Client: The target is the bacterial ATP synthase epsilon chain: MSSATMTTENTFKFALVSPERILMSEDIKMVTVPGDDGDFGVLPNHAPLLSSLRDGIAVILRADGTEEKVFVSGGFADVNDNVCTILAEDAAALSDLDRAALEAEREKTSEHLKMVDEEEHDDLIKRTRLVRKLERIETKLALIA

The starting minibinder is: MDREEILEFLGGSPEARRRFIREILDLIAEAERDEEARRRLRKIVSEIFRFKRRFERVLERNR

Backbone model:
Amino acid sequence: MSSATMTTENTFKFALVSPERILMSEDIKMVTVPGDDGDFGVLPNHAPLLSSLRDGIAVILRADGTEEKVFVSGGFADVNDNVCTILAEDAAALSDLDRAALEAEREKTSEHLKMVDEEEHDDLIKRTRLVRKLERIETKLALIA
Amino acid sequence: MDREEILEFLGGSPEARRRFIREILDLIAEAERDEEARRRLRKIVSEIFRFKRRFERVLERNR
């Protein structure tokens, strides 16, 4: 009896990575991905796909049947050879979000943006990054409201 | 991983993308126990998004 071929056919490898850390790297049953052209579901042996992400929630059904929800922003998903990889500029599990910490970050970022707007030589790149950061914070706050 | 590989990934043949993703997955596996691998992964992912933002700005301006 060969045990080497007793793989579960109801899972595939999933990785979710941001510049700051690896959020997930494990075998899962399913992920629903917020693609630019609409949400799509990935199951084992999904056809090859590359999609840009809209800001939204990836919903992961883990091998043990539990569900994980992760906010993703600014990235893409690649599906090939029974592997799904999400690379996102910003990502956070909804269960890890803290309202008080997000509110403090919002206040700090808003103050920083006000200072940049008051500078004689307005830095458009810095301003754009701060506005984007605020948008992500507001979205996260709305998700946990 | 060098800048030419990242640009090939973003500009994109399917073969270049598959090779690149495999390298990312290998780094993820190493990063659990190797601080240098973790730093390399962080740099590569950051570079991808820096280049992606440049491409998106150019496309938006030309629309």

Consultant: Every structure and binding outcome here comes from computed models of the complex, with nothing measured.

Client: What happens with L25I and F49Y in the binder?

Consultant: Computed binding goes down, so the starting design remains the incumbent. Its Leu25 rests on target Val83, and its Phe49 lies against target Gly75, Leu87, Ala88 and Glu89. The candidate has no reliable predicted placement. Either isoleucine's branching near the backbone or tyrosine's added hydroxyl could disturb a close fit.

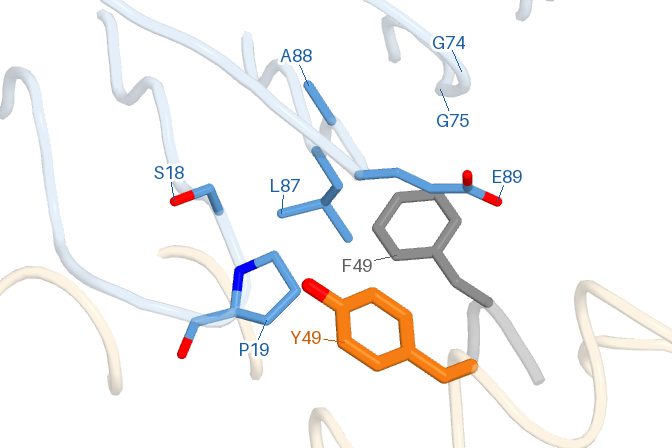
F49Y overlaid on the earlier pose near target Gly75, Leu87, Ala88 and Glu89, with the old side chain gray, the new one orange and target residues blue. Each close-up shows one of several predicted models, with close polar atoms joined by dashes; the description keeps to bonds found in a majority of the models.

Client: How about I21V with V45E?

Consultant: This pair also lowers computed binding and is dropped. Binder Ile21 normally meets target Asp78 and Thr85, while Val45 meets target Ser18 and Pro19. The docking becomes uncertain. Burying a charge beside proline could be costly, but shortening Ile21 may contribute too.

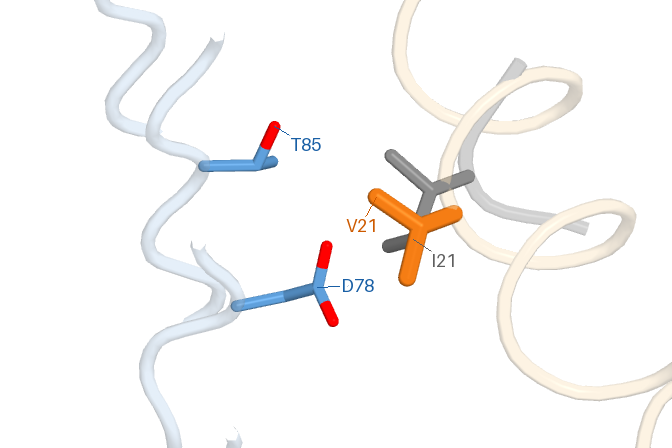
I21V overlaid on the earlier pose beside target Asp78 and Thr85.

Client: What does R42K do?

Consultant: Computed binding goes up, making this candidate the incumbent. Arg42, in the binder's third helix, leans on target Pro19, whereas lysine only grazes it. The positive charge stays on a smaller group, but the contacts do not explain the gain.

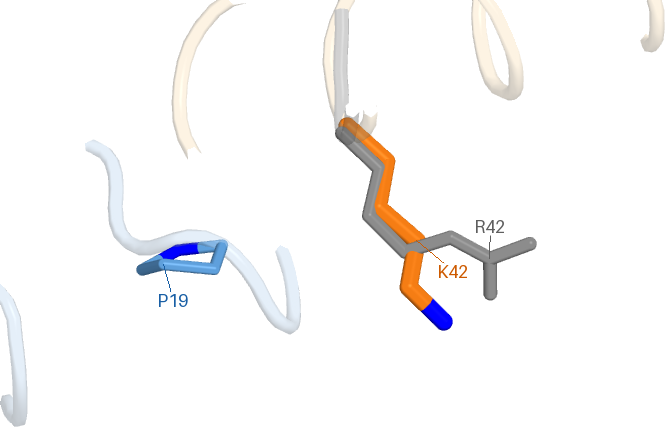
R42K beside target Pro19.

Client: And V45T?

Consultant: Computed binding falls sharply, and the edit is discarded. Threonine has nearly valine's shape, with a hydroxyl replacing a methyl, yet the binder loses its well-defined placement. This suggests that the spot against target Ser18 and Pro19 needs a nonpolar surface.

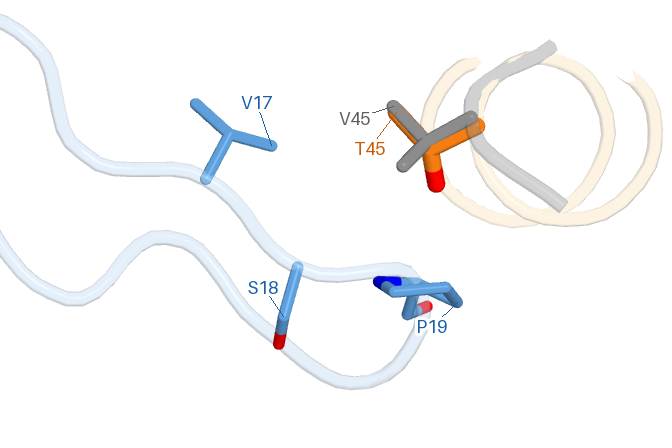
V45T near target Val17, Ser18 and Pro19.

Client: What comes of L25A?

Consultant: Computed binding is about level, so the incumbent stays. Alanine gives up leucine's contact with target Val83, and binder Ile21 loses target Thr85. Those contacts appear dispensable here.

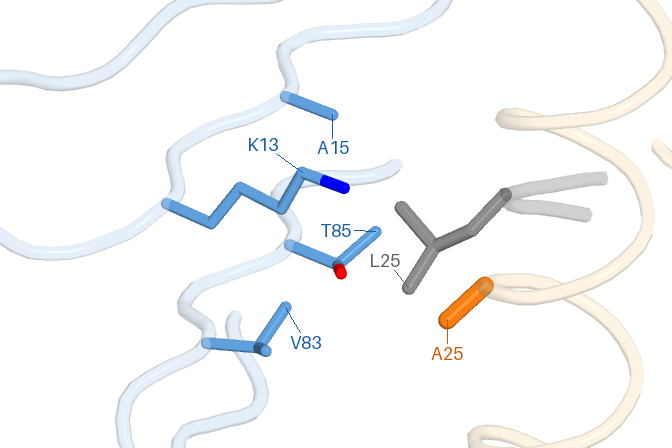
L25A near target Lys13, Ala15, Val83 and Thr85.

Client: Suppose L25I comes with R53K?

Consultant: Down goes computed binding, and neither edit is kept. Binder Leu25 touches target Val83, and Arg53 forms a salt bridge with target Glu89, despite the like-charged target Arg129 nearby. The candidate finds no dependable position. Lysine may bridge less well, but L25I has now appeared in two losing pairs, so the cause remains open.

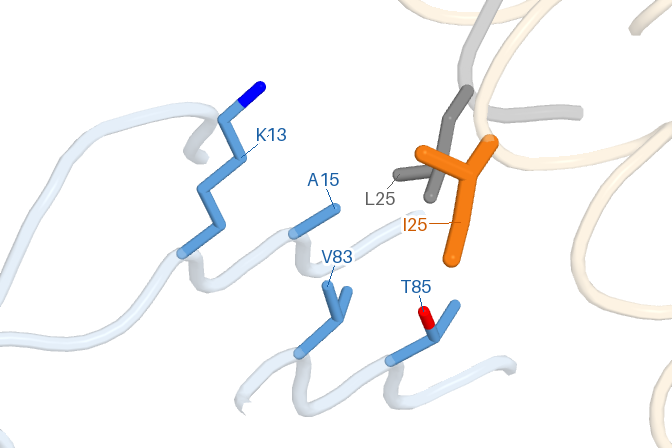
L25I near target Lys13, Ala15, Val83 and Thr85.

Client: How do F9Y and I21L fare?

Consultant: They reduce computed binding and are set aside. Tyr9, in the binder's first helix, keeps phenylalanine's contact with target Phe76 and adds a hydrogen bond to target Asp78. Leu21 meets target Asp78 and Thr85 as isoleucine does, and binder Arg18 gains target Asp81. These contacts leave the decline unexplained, and show that an added hydrogen bond need not bring a predicted gain.

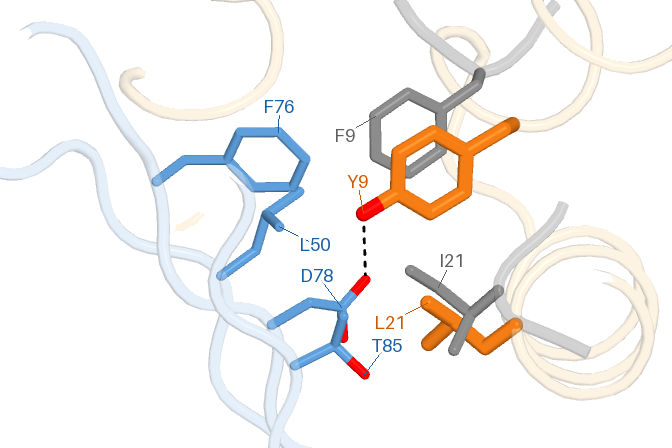
I21L and F9Y near target Leu50, Phe76, Asp78 and Thr85.

Client: What about R18A?

Consultant: Computed binding drops, so arginine stays. Binder Arg18 only brushes target Asn80 and Asp81, and alanine retains just the faint touch on Asn80. A positive charge near the aspartate may help even without a steady salt bridge.

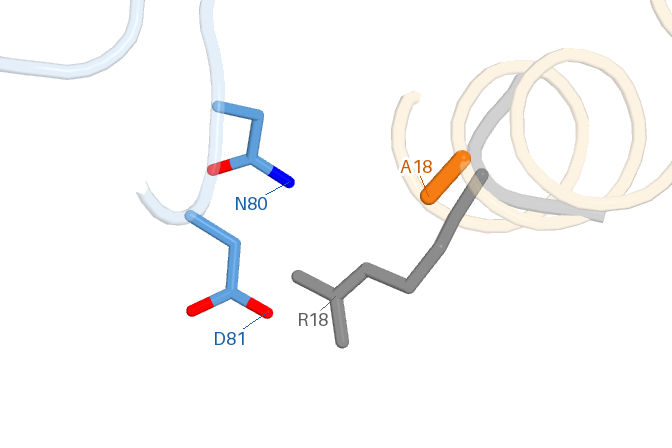
R18A beside target Asn80 and Asp81.

Client: What is the effect of A31I?

Consultant: A large fall in computed binding rules it out. Ala31, in the binder's second helix, just reaches target Ile22. With isoleucine there, the complex has no trustworthy arrangement. There may be little room at this position, either against the target or among the binder's own helices.

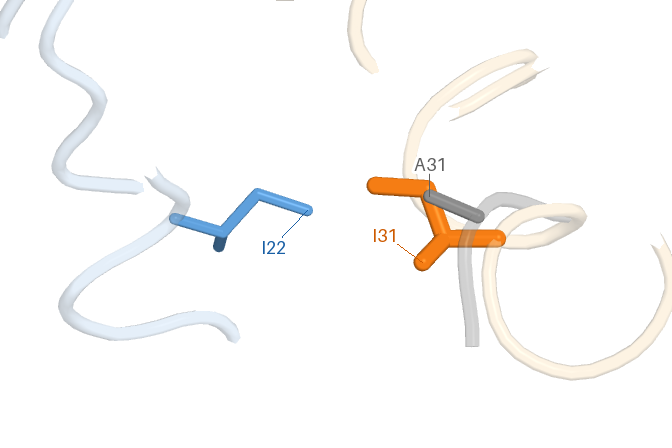
A31I overlaid on the earlier pose beside target Ile22.

Client: And V45R?

Consultant: Computed binding declines, leaving the incumbent in place. A long, charged side chain replaces the valine against target Ser18 and Pro19, and the placement becomes unreliable. As with threonine, polarity seems unwelcome here.

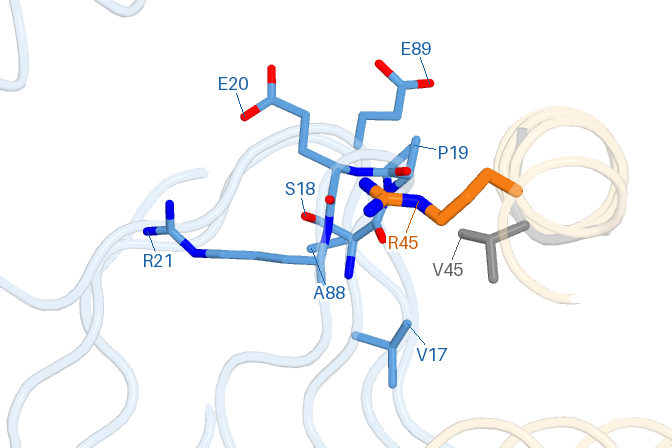
V45R overlaid on the earlier pose near target Ser18, Pro19, Glu20 and Glu89.

Client: What follows from F49T plus R61Y?

Consultant: Computed binding goes down steeply, and both are dropped. In the incumbent, Phe49 spans target Pro19, Gly75, Leu87, Ala88 and Glu89, while Arg61 has no consistent partner on the target. The candidate does not dock convincingly. Losing the broad ring is the likelier cause, though the pair cannot establish that.

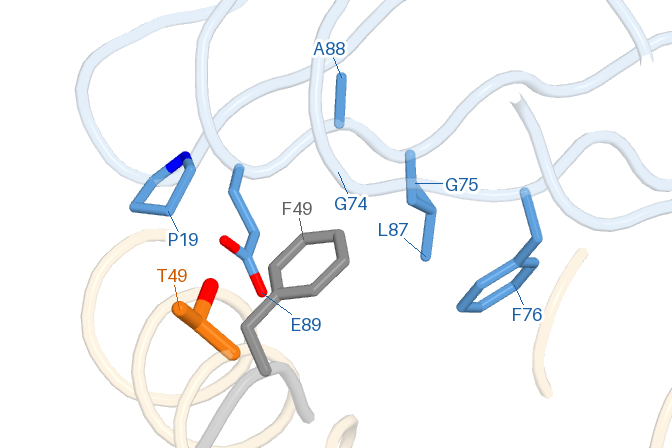
F49T overlaid on the earlier pose near target Pro19, Gly75, Leu87, Ala88 and Glu89.

Client: How does I28V do with S46T?

Consultant: Computed binding rises, and both edits enter the incumbent. Binder Val28 keeps isoleucine's contact with target Ile22 but loses target Val17. Thr46 skims target Pro19, just as serine does. A smaller residue at 28 might ease the fit, but the contacts give no clear reason, and neither edit can take the credit alone.

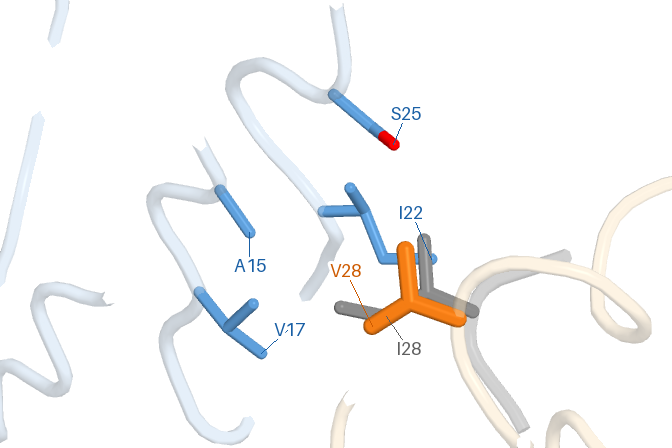
I28V near target Ala15, Val17, Ile22 and Ser25.

Client: What about K42M and T46W?

Consultant: The result is lower computed binding, so the incumbent holds. Its Lys42 now forms a salt bridge with target Glu20, which methionine trades for uncharged contact with target Glu20 and Arg21. Trp46 presses on target Pro19, where threonine is barely in reach. The binder shifts, its Phe49 moving from target Phe76 toward Pro19 and its Phe20 leaving target Leu87. Either the lost charge or the added bulk could be responsible.

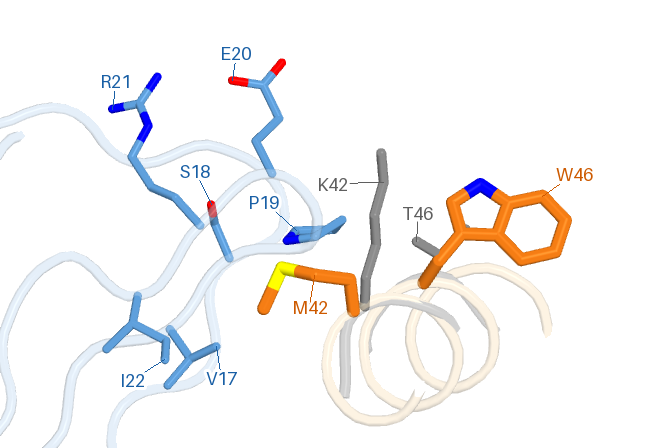
K42M and T46W near target Pro19, Glu20 and Arg21.

Client: And R18T together with V45W?

Consultant: Computed binding decreases, and the pair is not kept. Binder Thr18 hydrogen-bonds to target Asn80, which arginine only brushes. Trp45 extends beyond valine's partners to target Val17, Leu87 and Glu89, and hydrogen-bonds to the backbone of target Ala88. But the binder moves: its Phe9, Phe20 and Leu25 lose target Phe76, Leu87 and Val83 respectively, while its Leu10 and Pro14 make new contacts. Tryptophan may be too large, although losing Arg18 could also matter, as R18A suggests.

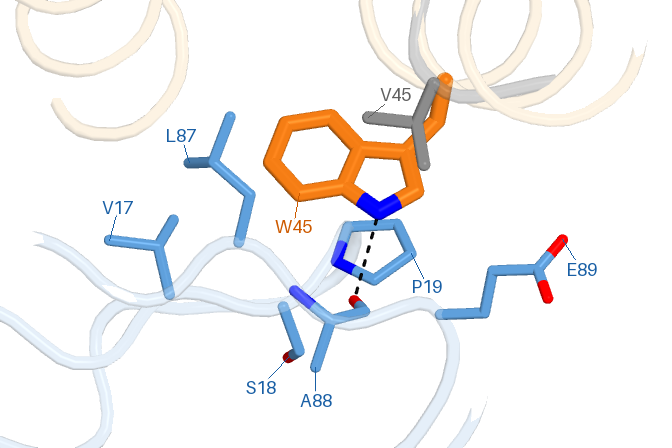
V45W near target Val17, Ser18, Pro19, Leu87, Ala88 and Glu89, with the old binder overlaid on the new pose.

Client: What does L25K give?

Consultant: Much lower computed binding, so leucine remains. The contact with target Val83 gives way to an uncertain docking. Since alanine is tolerated, the trouble is probably what lysine brings: a charge beside a nonpolar residue, with the positive target Lys13 nearby.

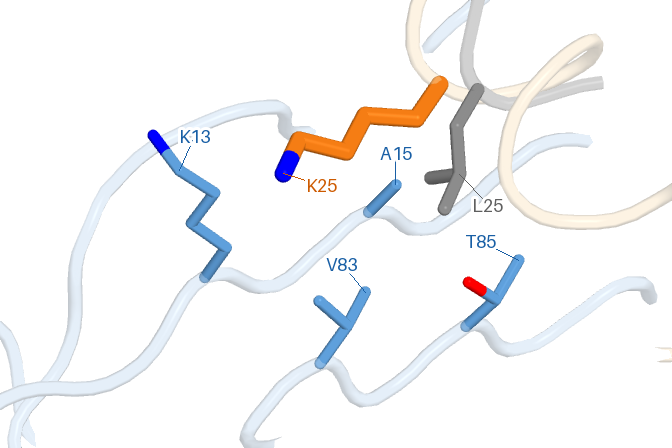
L25K near target Lys13, Ala15, Val83 and Thr85.

Client: How about V45S and F49H?

Consultant: Computed binding plunges, and the incumbent is unchanged. Binder Val45 covers target Ser18 and Pro19, and Phe49 covers the neighboring patch around target Gly75, Phe76 and Leu87. No credible placement emerges with both made more polar. That fits a need for nonpolar packing, without showing each edit's share.

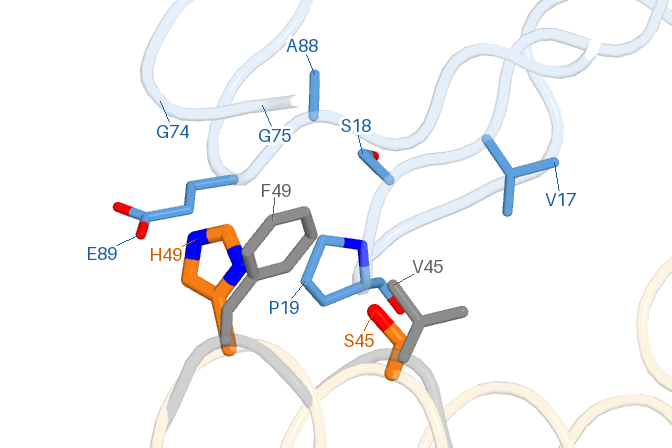
F49H and V45S overlaid on the earlier pose near target Ser18, Pro19, Gly75, Ala88 and Glu89.

Client: What happens with E36D and V45L?

Consultant: Computed binding goes up, and this candidate becomes the incumbent. Binder residue 36 makes no lasting target contact in either form. Leu45 keeps target Ser18 and Pro19 and also reaches target Val17 and Leu87. Binder Val28 regains target Val17, and Lys42 and Phe49 settle against target Pro19, while Leu25 leaves target Val83. Leucine plausibly fills space that valine leaves empty, without tryptophan's bulk, though its effect is not separated from that of E36D.

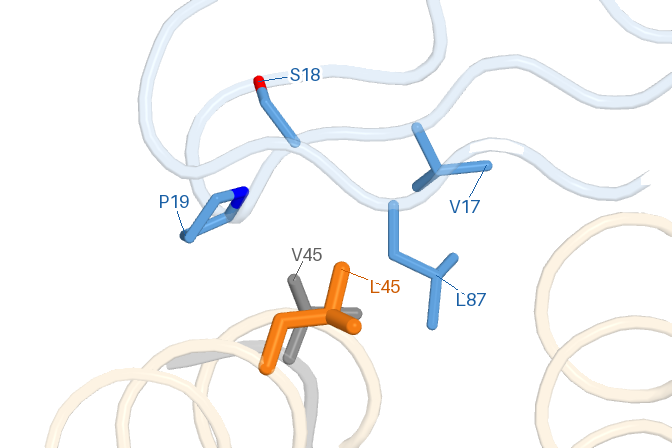
V45L among target Val17, Ser18, Pro19 and Leu87.

Client: And I48F?

Consultant: Computed binding climbs, so the edit joins the incumbent. Binder Ile48 touches target Phe76 in the starting design but by now has no stable target contact. Phenylalanine reaches Phe76 again, and packing between the aromatic side chains probably accounts for the gain.

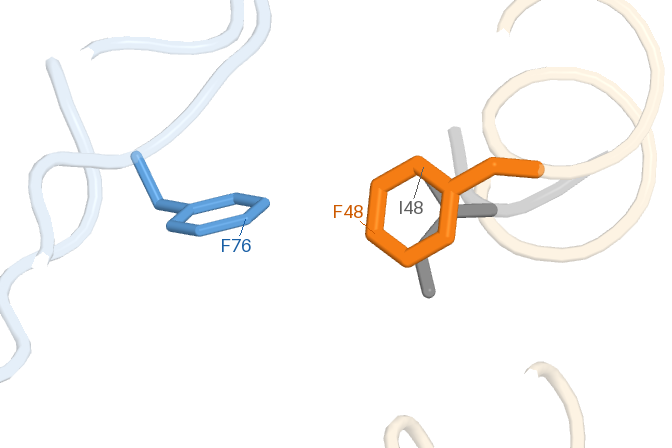
I48F beside target Phe76.

Client: What do A29D and T46E do?

Consultant: Computed binding hardly moves, and the incumbent is retained. Binder Asp29 forms a salt bridge with target Lys13, where alanine has no regular contact. Glu46 sits more firmly on target Pro19 than threonine does, but brings its negative charge near target Glu20. The attraction and repulsion may cancel, or both may matter little.

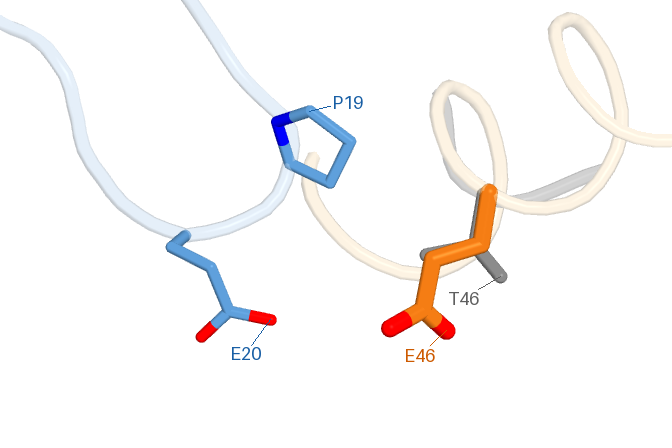
T46E beside target Pro19 and Glu20.

Client: Which design comes out best overall?

Consultant: The one carrying I28V, E36D, R42K, V45L, S46T and I48F. Its computed binding is far above that of the starting design, and its interface is predicted with confidence.

Its sequence is: MDREEILEFLGGSPEARRRFIREILDLVAEAERDEDARRRLKKILTEFFRFKRRFERVLERNR

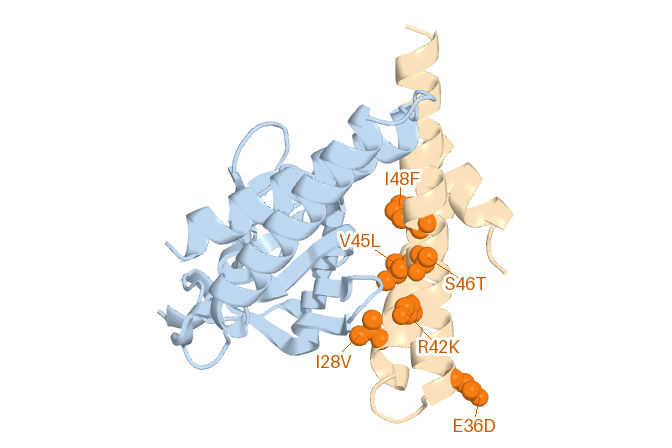
The final complex, with the target pale blue, the binder pale orange and side chains that differ from the start as orange spheres.

Client: So what does this target want from a binder?

Consultant: The predictions favor a nonpolar core laid across the target's strands and the loop at Pro19. Binder position 45 does best with a medium-sized hydrophobic side chain, leucine, reaching target Val17, Ser18, Pro19 and Leu87. Beside it, Phe49 covers target Pro19, Gly75 and Leu87 through Glu89, and every candidate replacing it loses computed binding, always with a second edit present. Binder Phe9, Ile21 and Phe48 gather on target Phe76, Phe20 and Ile24 on target Leu87, and Val28 and Leu41 on target Ile22.

Around that core, the models favor positive binder residues facing target acids: Arg17 with Asp78, Lys42 with Glu20 and Arg53 with Glu89. Binder Arg18 also seems worth keeping.

They argue against polar or charged side chains at binder position 45, a bulky replacement for Ala31, and lysine at 25, where alanine is tolerated. Tryptophan at 45 or 46 deserves caution, since both appear in candidates that shift the binder and lose computed binding. Extra hydrogen bonds or salt bridges do not reliably raise predicted binding, so the fit of the nonpolar core appears to come first.